Notebook on a designed minibinder for a YdhR family protein

The target was a YdhR family protein from Nocardioides.

Target sequence: MHLRIVTFRTDLPAPAYEEHAMQVAPLFREWPGLDAKLWLADAGRGRFGGVYLFGSRADADASRETALFREMASNPHLAELEISEYDVLAGPTAVTAPHASPARPGGPHPLARIAGVT

Starting binder sequence: SEEEEVVERIAEEFREVLREAESDEEVERRLLEIARRYAERRLGRDSLLTLAFALFQSPRMRRAAREVMRILSRRSGGLSVDELEERVESFRGV

Structure prediction before any mutation:
């Protein structure tokens, strides 16, 4: 499992960013290998972003070839854009996320079970 | 604030059109009708940006979005519809 963290600052008002997020969120359901995206806001500081959970590093690498990723990475309207890539450490994660199975097609995402969403 | 409440009401009226309309022509007509109802209201930059995101990034509202924003912004100085549309397009994929 691979995790990407994207953060940035913008002068958009929080309601405008929230409308944006609502409109584009369905597009991310179609990204190959994207298991989940958590949408982030620190509205008081004008910072926003996302946590992307990919099934594999290869899926995350492939996503960099999309037009959407390239537009984000070169967008002059985003300040302090930070993109971080991580492998998930399976051993210690299993200790604090006691789910026992890999994600199933169409089933709840493993990390959603940590929040008690099921 | 009162302006934030008005903007949220306008955005909800747009969503209601999408739930109820049976054709793209009906979507366009009803969106313009909403815009005309609020045409005399002076909306600030943040409010116009909020509504622009709702309209320009919706596939079903996009065709009417420029005309709707032209009407909603006519009492507001400083931002053209082209500038609002460009600002919205910069957030694709984030």

Every structure and outcome below was computed by a prediction model; none has been tested at the bench.

The first candidate was built from the starting design, which served as the reference, with the edits p.Arg45Gln and p.Arg87Ile. Toward the target, it was predicted to be the weaker binder. In the reference, Arg87 on the binder's fifth helix formed a salt bridge with target Asp11 and packed against target Leu12, while Arg45 on the third helix only grazed Asp11. The variant's interface was not modelled confidently, so its new contacts could not be read. Both edits removed a positive charge near an acidic residue, which may be why it did worse. The starting design stayed the reference.

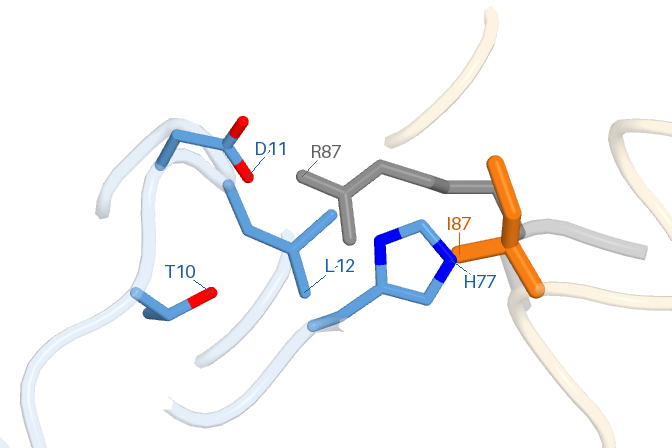
Close-up of p.Arg87Ile, with the old side chain in gray, the new one in orange and the target's Thr10, Asp11, Leu12 and His77 in blue. Each close-up shows one of several predicted models, with close polar atoms joined by dashes; the text goes by what most predictions agree on, which may be fewer bonds.

Next came p.Leu49Asn with p.Arg87Ala. Under this pair, interaction with the target was predicted to be disfavoured. Leu49, on the binder's third helix, had made only slight contact with target Leu12, Pro13 and Ala16; Arg87 held the salt bridge to Asp11. No trustworthy pose came back for the variant. A likely reason is that asparagine put a polar group beside a mostly nonpolar patch while alanine gave up the charge, though the two effects could not be separated. The reference was unchanged.

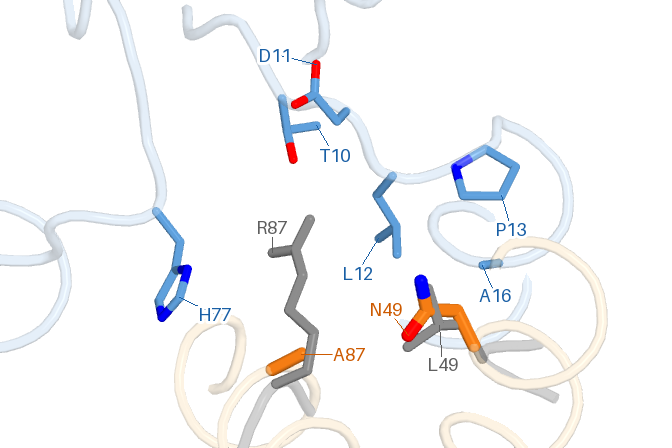
Close-up of p.Leu49Asn and p.Arg87Ala, with the target's Asp11, Leu12, Pro13 and Ala16 among the residues drawn.

The third candidate combined p.Phe53Tyr, p.Arg87Phe and p.Val94Leu. It showed reduced predicted binding to the target. In the reference, Phe53 on the third helix packed against target Leu12, Ala16 and His20. Val94, at the binder's C-terminal end, sat against target Phe8, Met72 and Leu78, and its backbone hydrogen-bonded to Tyr17. The model placed the variant without confidence, so the cause stayed open; loss of the Arg87 charge opposite Asp11 may have contributed. The starting design was kept.

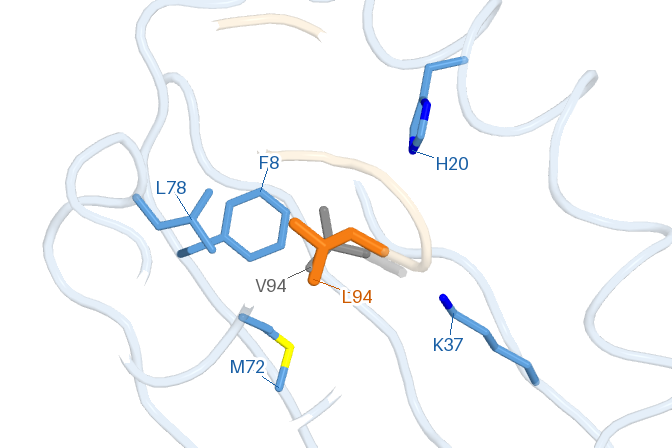
Close-up of p.Val94Leu, with the target's Phe8, His20, Lys37, Met72 and Leu78 drawn.

Another candidate carried p.Ala54Arg and p.Arg92Lys. In terms of binding the target, these edits presumably made the binder inferior to the reference. Ala54, on the third helix, had packed against target Glu19, and Arg92, on the fifth, had lightly touched target His20, Leu68 and Glu71. Both new side chains were positive and faced acidic neighbours, so charge alone would not have forecast the loss. The bulk of arginine in place of a small alanine may have crowded the contact, but without a confident pose that remained a guess. The reference did not move.

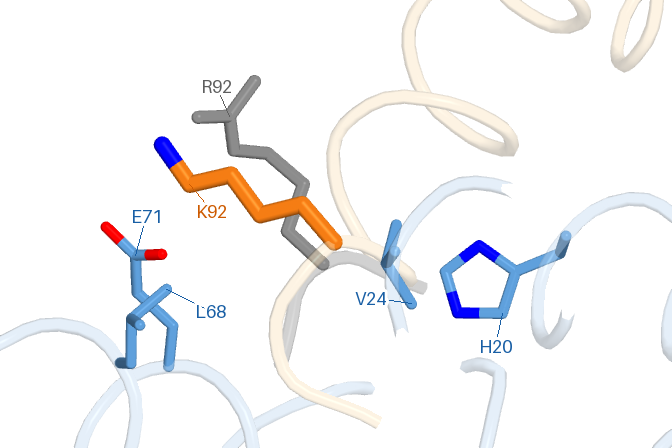
Close-up of p.Arg92Lys, with the target's His20, Val24, Leu68 and Glu71 drawn.

The following candidate held p.Arg45Lys, p.Gln57Glu and p.Arg87Tyr. In this binder, the three edits together were predicted to boost binding. Lys45 formed a salt bridge with target Asp11, which Arg45 had scarcely touched. Glu57, on the third helix, kept the hydrogen bond to target His20 but no longer packed on Gln23. Tyr87 gave up arginine's salt bridge and lay against target His77 instead. Binder Glu86 and Ser90 gained hydrogen bonds to His77 and Asn75, while Arg15 lost its salt bridge with Glu19. The positive charge facing Asp11 had in effect passed from position 87 to 45, which may have freed 87 for an aromatic contact. No edit could be credited alone. This candidate became the reference.

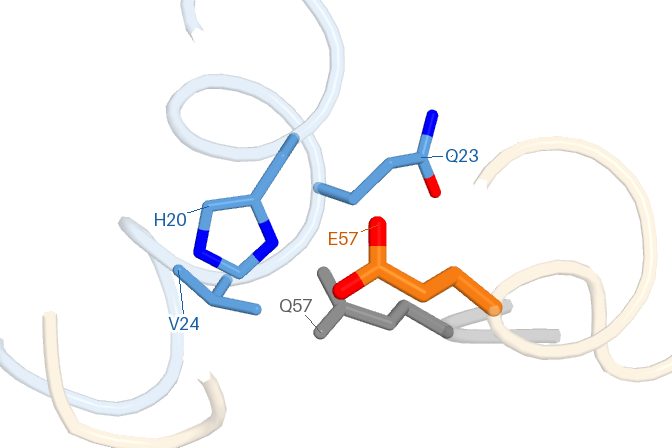
Close-up of p.Gln57Glu, with the target's His20, Gln23 and Val24 drawn.

From there, p.Phe53Tyr and p.Ser90Thr were introduced. The pair was worth a look, because it was predicted to impair binding to the target by a wide margin. Tyr53 still packed on target Leu12 and His20 and added Ala16 and Glu19. Ser90, on the fifth helix, had hydrogen-bonded to target Asn75 through both backbone and side chain; Thr90 lost those bonds, packed on Pro76 and bonded to His77. The Lys45 salt bridge to Asp11 also disappeared. Threonine's extra bulk may have disturbed the Asn75 contact, though the edits were not tested apart. The reference stood.

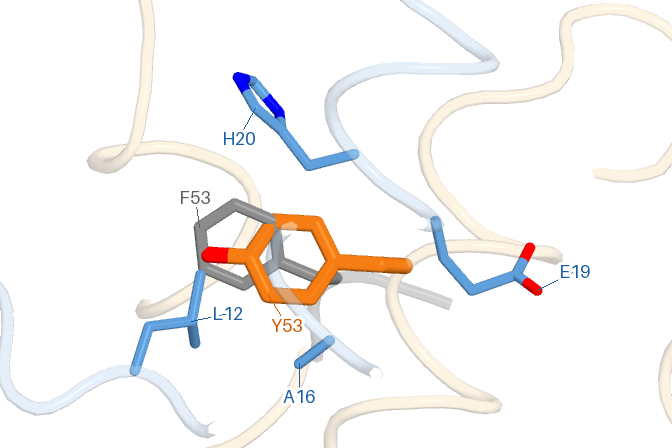
Close-up of p.Phe53Tyr, with the target's Leu12, Ala16, Glu19 and His20 drawn.

The adjacent pair p.Lys45Tyr and p.Asp46Glu was then built from the reference. Toward the target, it was predicted to be a far weaker binder. Lys45 had supplied the salt bridge to target Asp11, and Asp46, beside it on the third helix, had packed on target Pro13. The variant's own contacts could not be read with confidence. Tyrosine has no positive charge to offer Asp11, and glutamate left a negative one nearby, which is a reasonable but unproven explanation. The reference was retained.

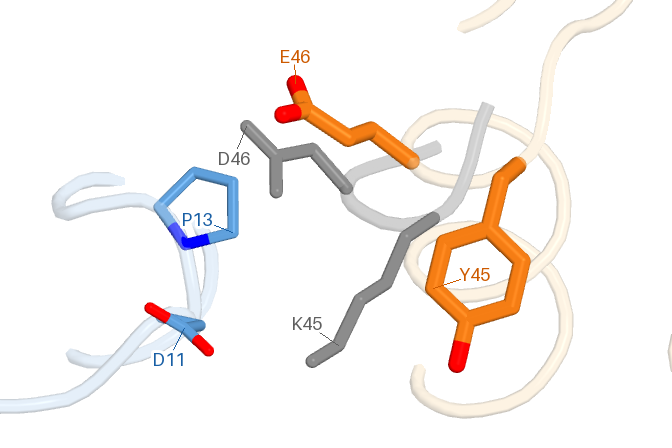
Close-up of p.Lys45Tyr and p.Asp46Glu, the variant laid onto the earlier design's pose, with the target's Asp11 and Pro13 drawn.

Position 46 was edited again in p.Asp46Arg, together with p.Glu12Arg on the first helix. Under these edits, interaction with the target was predicted to be favoured. Arg46 kept the packing on target Pro13 and its side chain gained a hydrogen bond to the backbone of Asp11. Residue 12 had no steady contact with the target before or after. Replacing a negative side chain with a positive one beside Asp11 probably helped, but a contribution from position 12 could not be excluded. This candidate became the new reference.

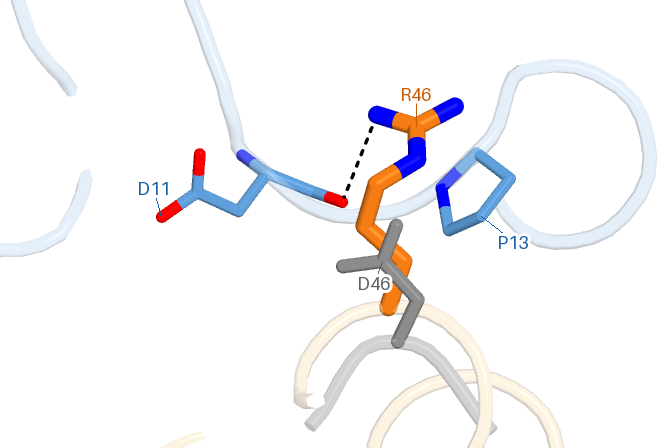
Close-up of p.Asp46Arg, with the target's Asp11 and Pro13 drawn.

The next candidate paired p.Phe53Gln with p.Arg92Tyr. It showed much reduced predicted binding to the target. Gln53 held on to His20 and reached target Ala16 and Glu19, but lost the packing on Leu12. In the reference, Arg92 packed on target Leu68 and formed a salt bridge with Glu71; Tyr92 packed on Leu27 and Leu68 without the salt bridge. The likely cost was an aromatic contact at one site and a charge pair at the other, in unknown proportion. The reference was kept.

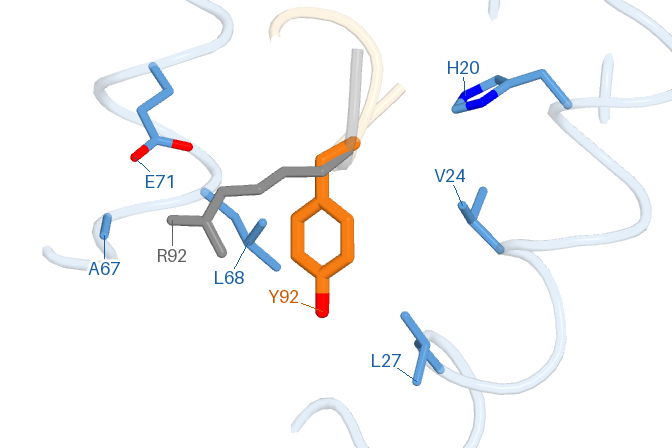
Close-up of p.Arg92Tyr, with the target's His20, Leu27, Leu68 and Glu71 among the residues drawn.

Two third-helix edits followed, p.Lys45Arg and p.Thr50Glu. In terms of binding the target, they presumably made the binder inferior to the reference. Arg45 preserved both the packing and the salt bridge with target Asp11, and Glu50 still packed on target Ala16 as Thr50 had. Elsewhere, Phe91 lost its contact with Leu12. Glutamate's charge may have gained nothing against alanine, but the contacts at the edited sites did not explain the drop. The reference remained in place.

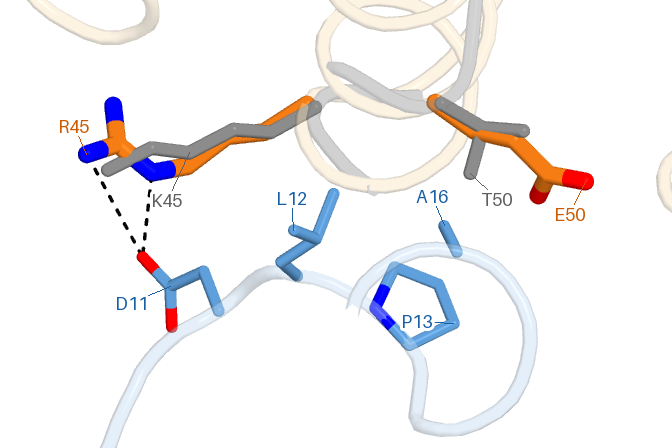
Close-up of p.Lys45Arg and p.Thr50Glu, with the target's Asp11, Leu12, Pro13 and Ala16 drawn.

Positions 53 and 92 were edited together once more, as p.Phe53Ser and p.Arg92Leu. In this binder, the pair was predicted to reduce binding sharply. The reference had Phe53 against target Leu12 and His20, and Arg92 against Leu68 with its salt bridge to Glu71. The new interface was too uncertain to interpret. Serine is much smaller than phenylalanine, and leucine cannot pair with an acid, so both edits plausibly took something away. The reference held.

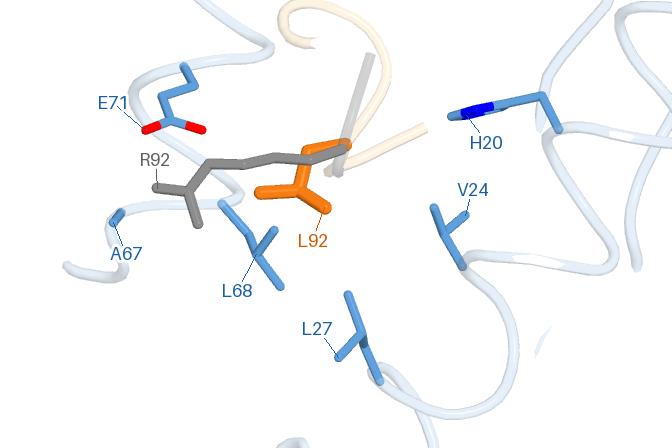
Close-up of p.Arg92Leu, with the target's His20, Leu27, Leu68 and Glu71 among the residues drawn.

A further candidate carried p.Thr50Ile and p.Phe91Thr. It was worth a look, because it was predicted to impair binding to the target severely. Ile50 kept Ala16 and added packing on target Pro13. Phe91, on the fifth helix, had packed on target Thr10, Leu12, Tyr17, His20 and Leu78; Thr91 kept only His20 of these, along with the backbone hydrogen bond to it, and gained a hydrogen bond to Asn75. The loss of a large aromatic surface probably outweighed the new bond, although Ile50 was not tested alone. The reference did not change.

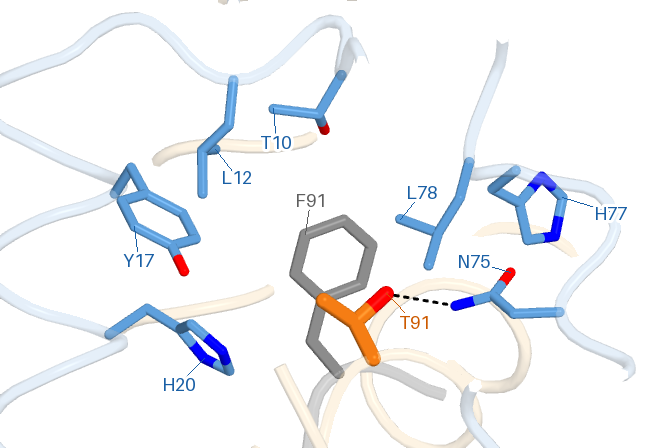
Close-up of p.Phe91Thr, with the target's Thr10, Leu12, Tyr17, His20 and Leu78 among the residues drawn.

The candidate with p.Leu49Phe and p.Val94Leu was built from the same reference. Toward the target, it was predicted to be a far weaker binder. Leu94 reproduced all of valine's contacts: target Phe8, Met72 and Leu78, plus the backbone bond to Tyr17. Leu49 had packed on target Asp11 and Leu12, whereas Phe49 only brushed Leu12. The larger ring may have fitted poorly there, but a hidden cost at position 94 could not be ruled out. The reference was retained.

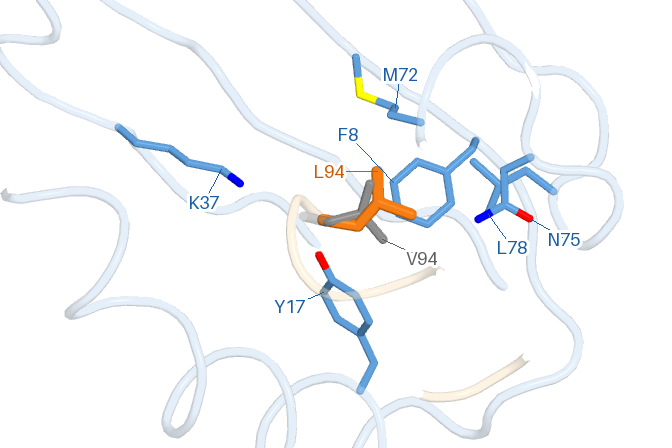
Close-up of p.Val94Leu, with the target's Phe8, Tyr17, Met72 and Leu78 among the residues drawn.

With p.Phe53Met and p.Val94Ile, interaction with the target was predicted to be strongly disfavoured. Met53 packed on the same target residues, Leu12 and His20, and Ile94 repeated every contact of Val94. The only listed loss was between binder Leu49 and target Asp11. Methionine lacks phenylalanine's aromatic ring, which may matter, but the contacts did not account for so large a drop. The reference stood.

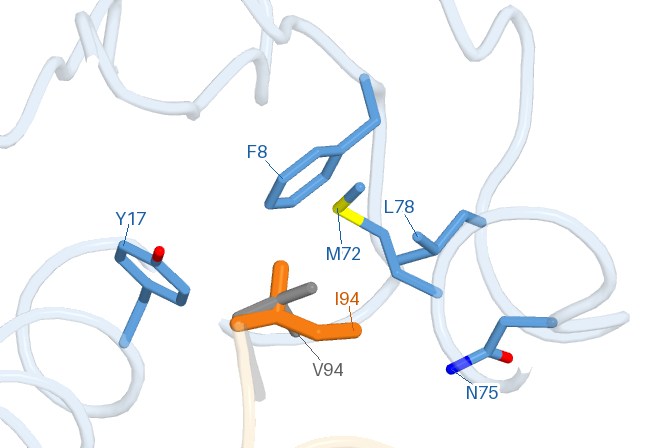
Close-up of p.Phe53Met's partner edit, p.Val94Ile, with the target's Phe8, Tyr17, Met72, Asn75 and Leu78 drawn.

Two loop edits came next, p.Met61Asn and p.Gly77Arg. The candidate showed improved predicted binding to the target. Neither position had a steady contact with the target, before or after. Elsewhere, binder Arg15 packed on target Glu19 and Glu57 regained packing on Gln23. Any benefit would have to be indirect, and the contacts did not show how it arose or which edit mattered. This candidate became the reference.

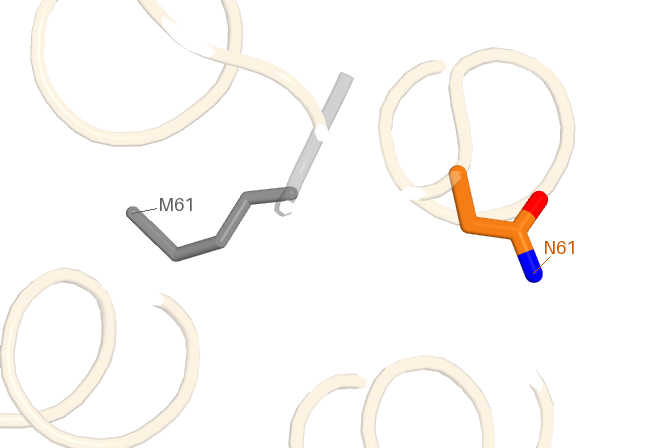
Close-up of p.Met61Asn, the old binder laid onto the new pose, with no target residue close enough to be drawn.

The last candidate joined p.Arg46Pro and p.Phe91Ile. In terms of binding the target, the pair presumably made the binder far inferior to the reference. Pro46 still packed on target Pro13 but lost the side-chain hydrogen bond to the backbone of Asp11. Ile91 kept its backbone bond to His20 and its packing on Leu78, but not the packing on Thr10, Leu12, Tyr17 and His20. The smaller, non-aromatic side chain probably covered less of the target, while proline's share of the loss was unresolved. The reference was not replaced.

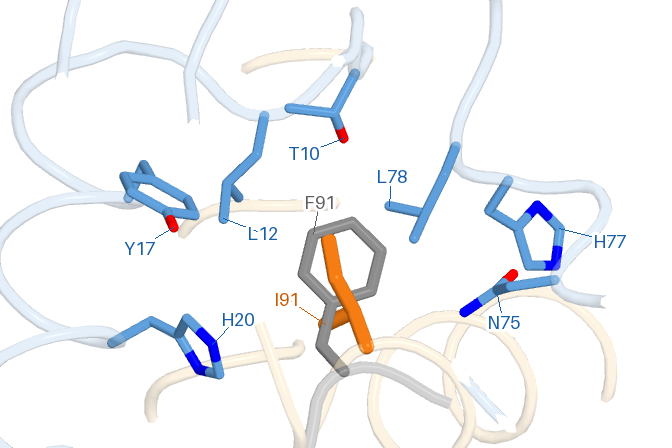
Close-up of p.Phe91Ile, with the target's Thr10, Leu12, Tyr17, His20 and Leu78 among the residues drawn.

The overall best was therefore the candidate that added p.Met61Asn and p.Gly77Arg to the earlier accepted edits, p.Arg45Lys, p.Gln57Glu, p.Arg87Tyr, p.Glu12Arg and p.Asp46Arg. It was predicted to bind far better than the starting design, through a confidently modelled interface.

Final binder sequence: SEEEEVVERIAREFREVLREAESDEEVERRLLEIARRYAERRLGKRSLLTLAFALFESPRNRRAAREVMRILSRRSRGLSVDELEEYVESFRGV

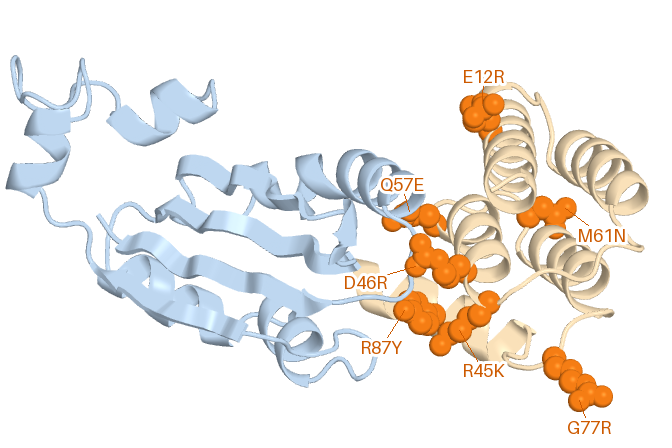
The whole final complex, with the target in pale blue, the binder in pale orange and the side chains that differ from the start as orange spheres.

Taken together, the predictions favor a binder that presents two faces to this target. On the third helix, they favor positive side chains at 45 and 46 near the target's Asp11; uncharged residues at 45 and glutamate or proline at 46 all appeared in weaker candidates. Position 49 favored leucine over asparagine or phenylalanine, and position 50 favored threonine over glutamate or isoleucine. Position 53 favored phenylalanine against Leu12 and His20: tyrosine, glutamine, serine and methionine all accompanied losses, even where contacts persisted. Glutamate at 57 kept a hydrogen bond to His20.

On the fifth helix, the predictions favor phenylalanine at 91, whose broad packing neither threonine nor isoleucine reproduced, and arginine at 92, paired with Glu71. Serine at 90 suited Asn75, and tyrosine at 87 worked once Lys45 faced Asp11. At the C-terminal end, valine at 94 was never improved on by leucine or isoleucine. What to avoid is trimming the aromatic residues, removing positive charge near Asp11 or Glu71, and assuming that a preserved contact means preserved binding. Because every candidate combined edits, these remain preferences for each position, not proven single effects.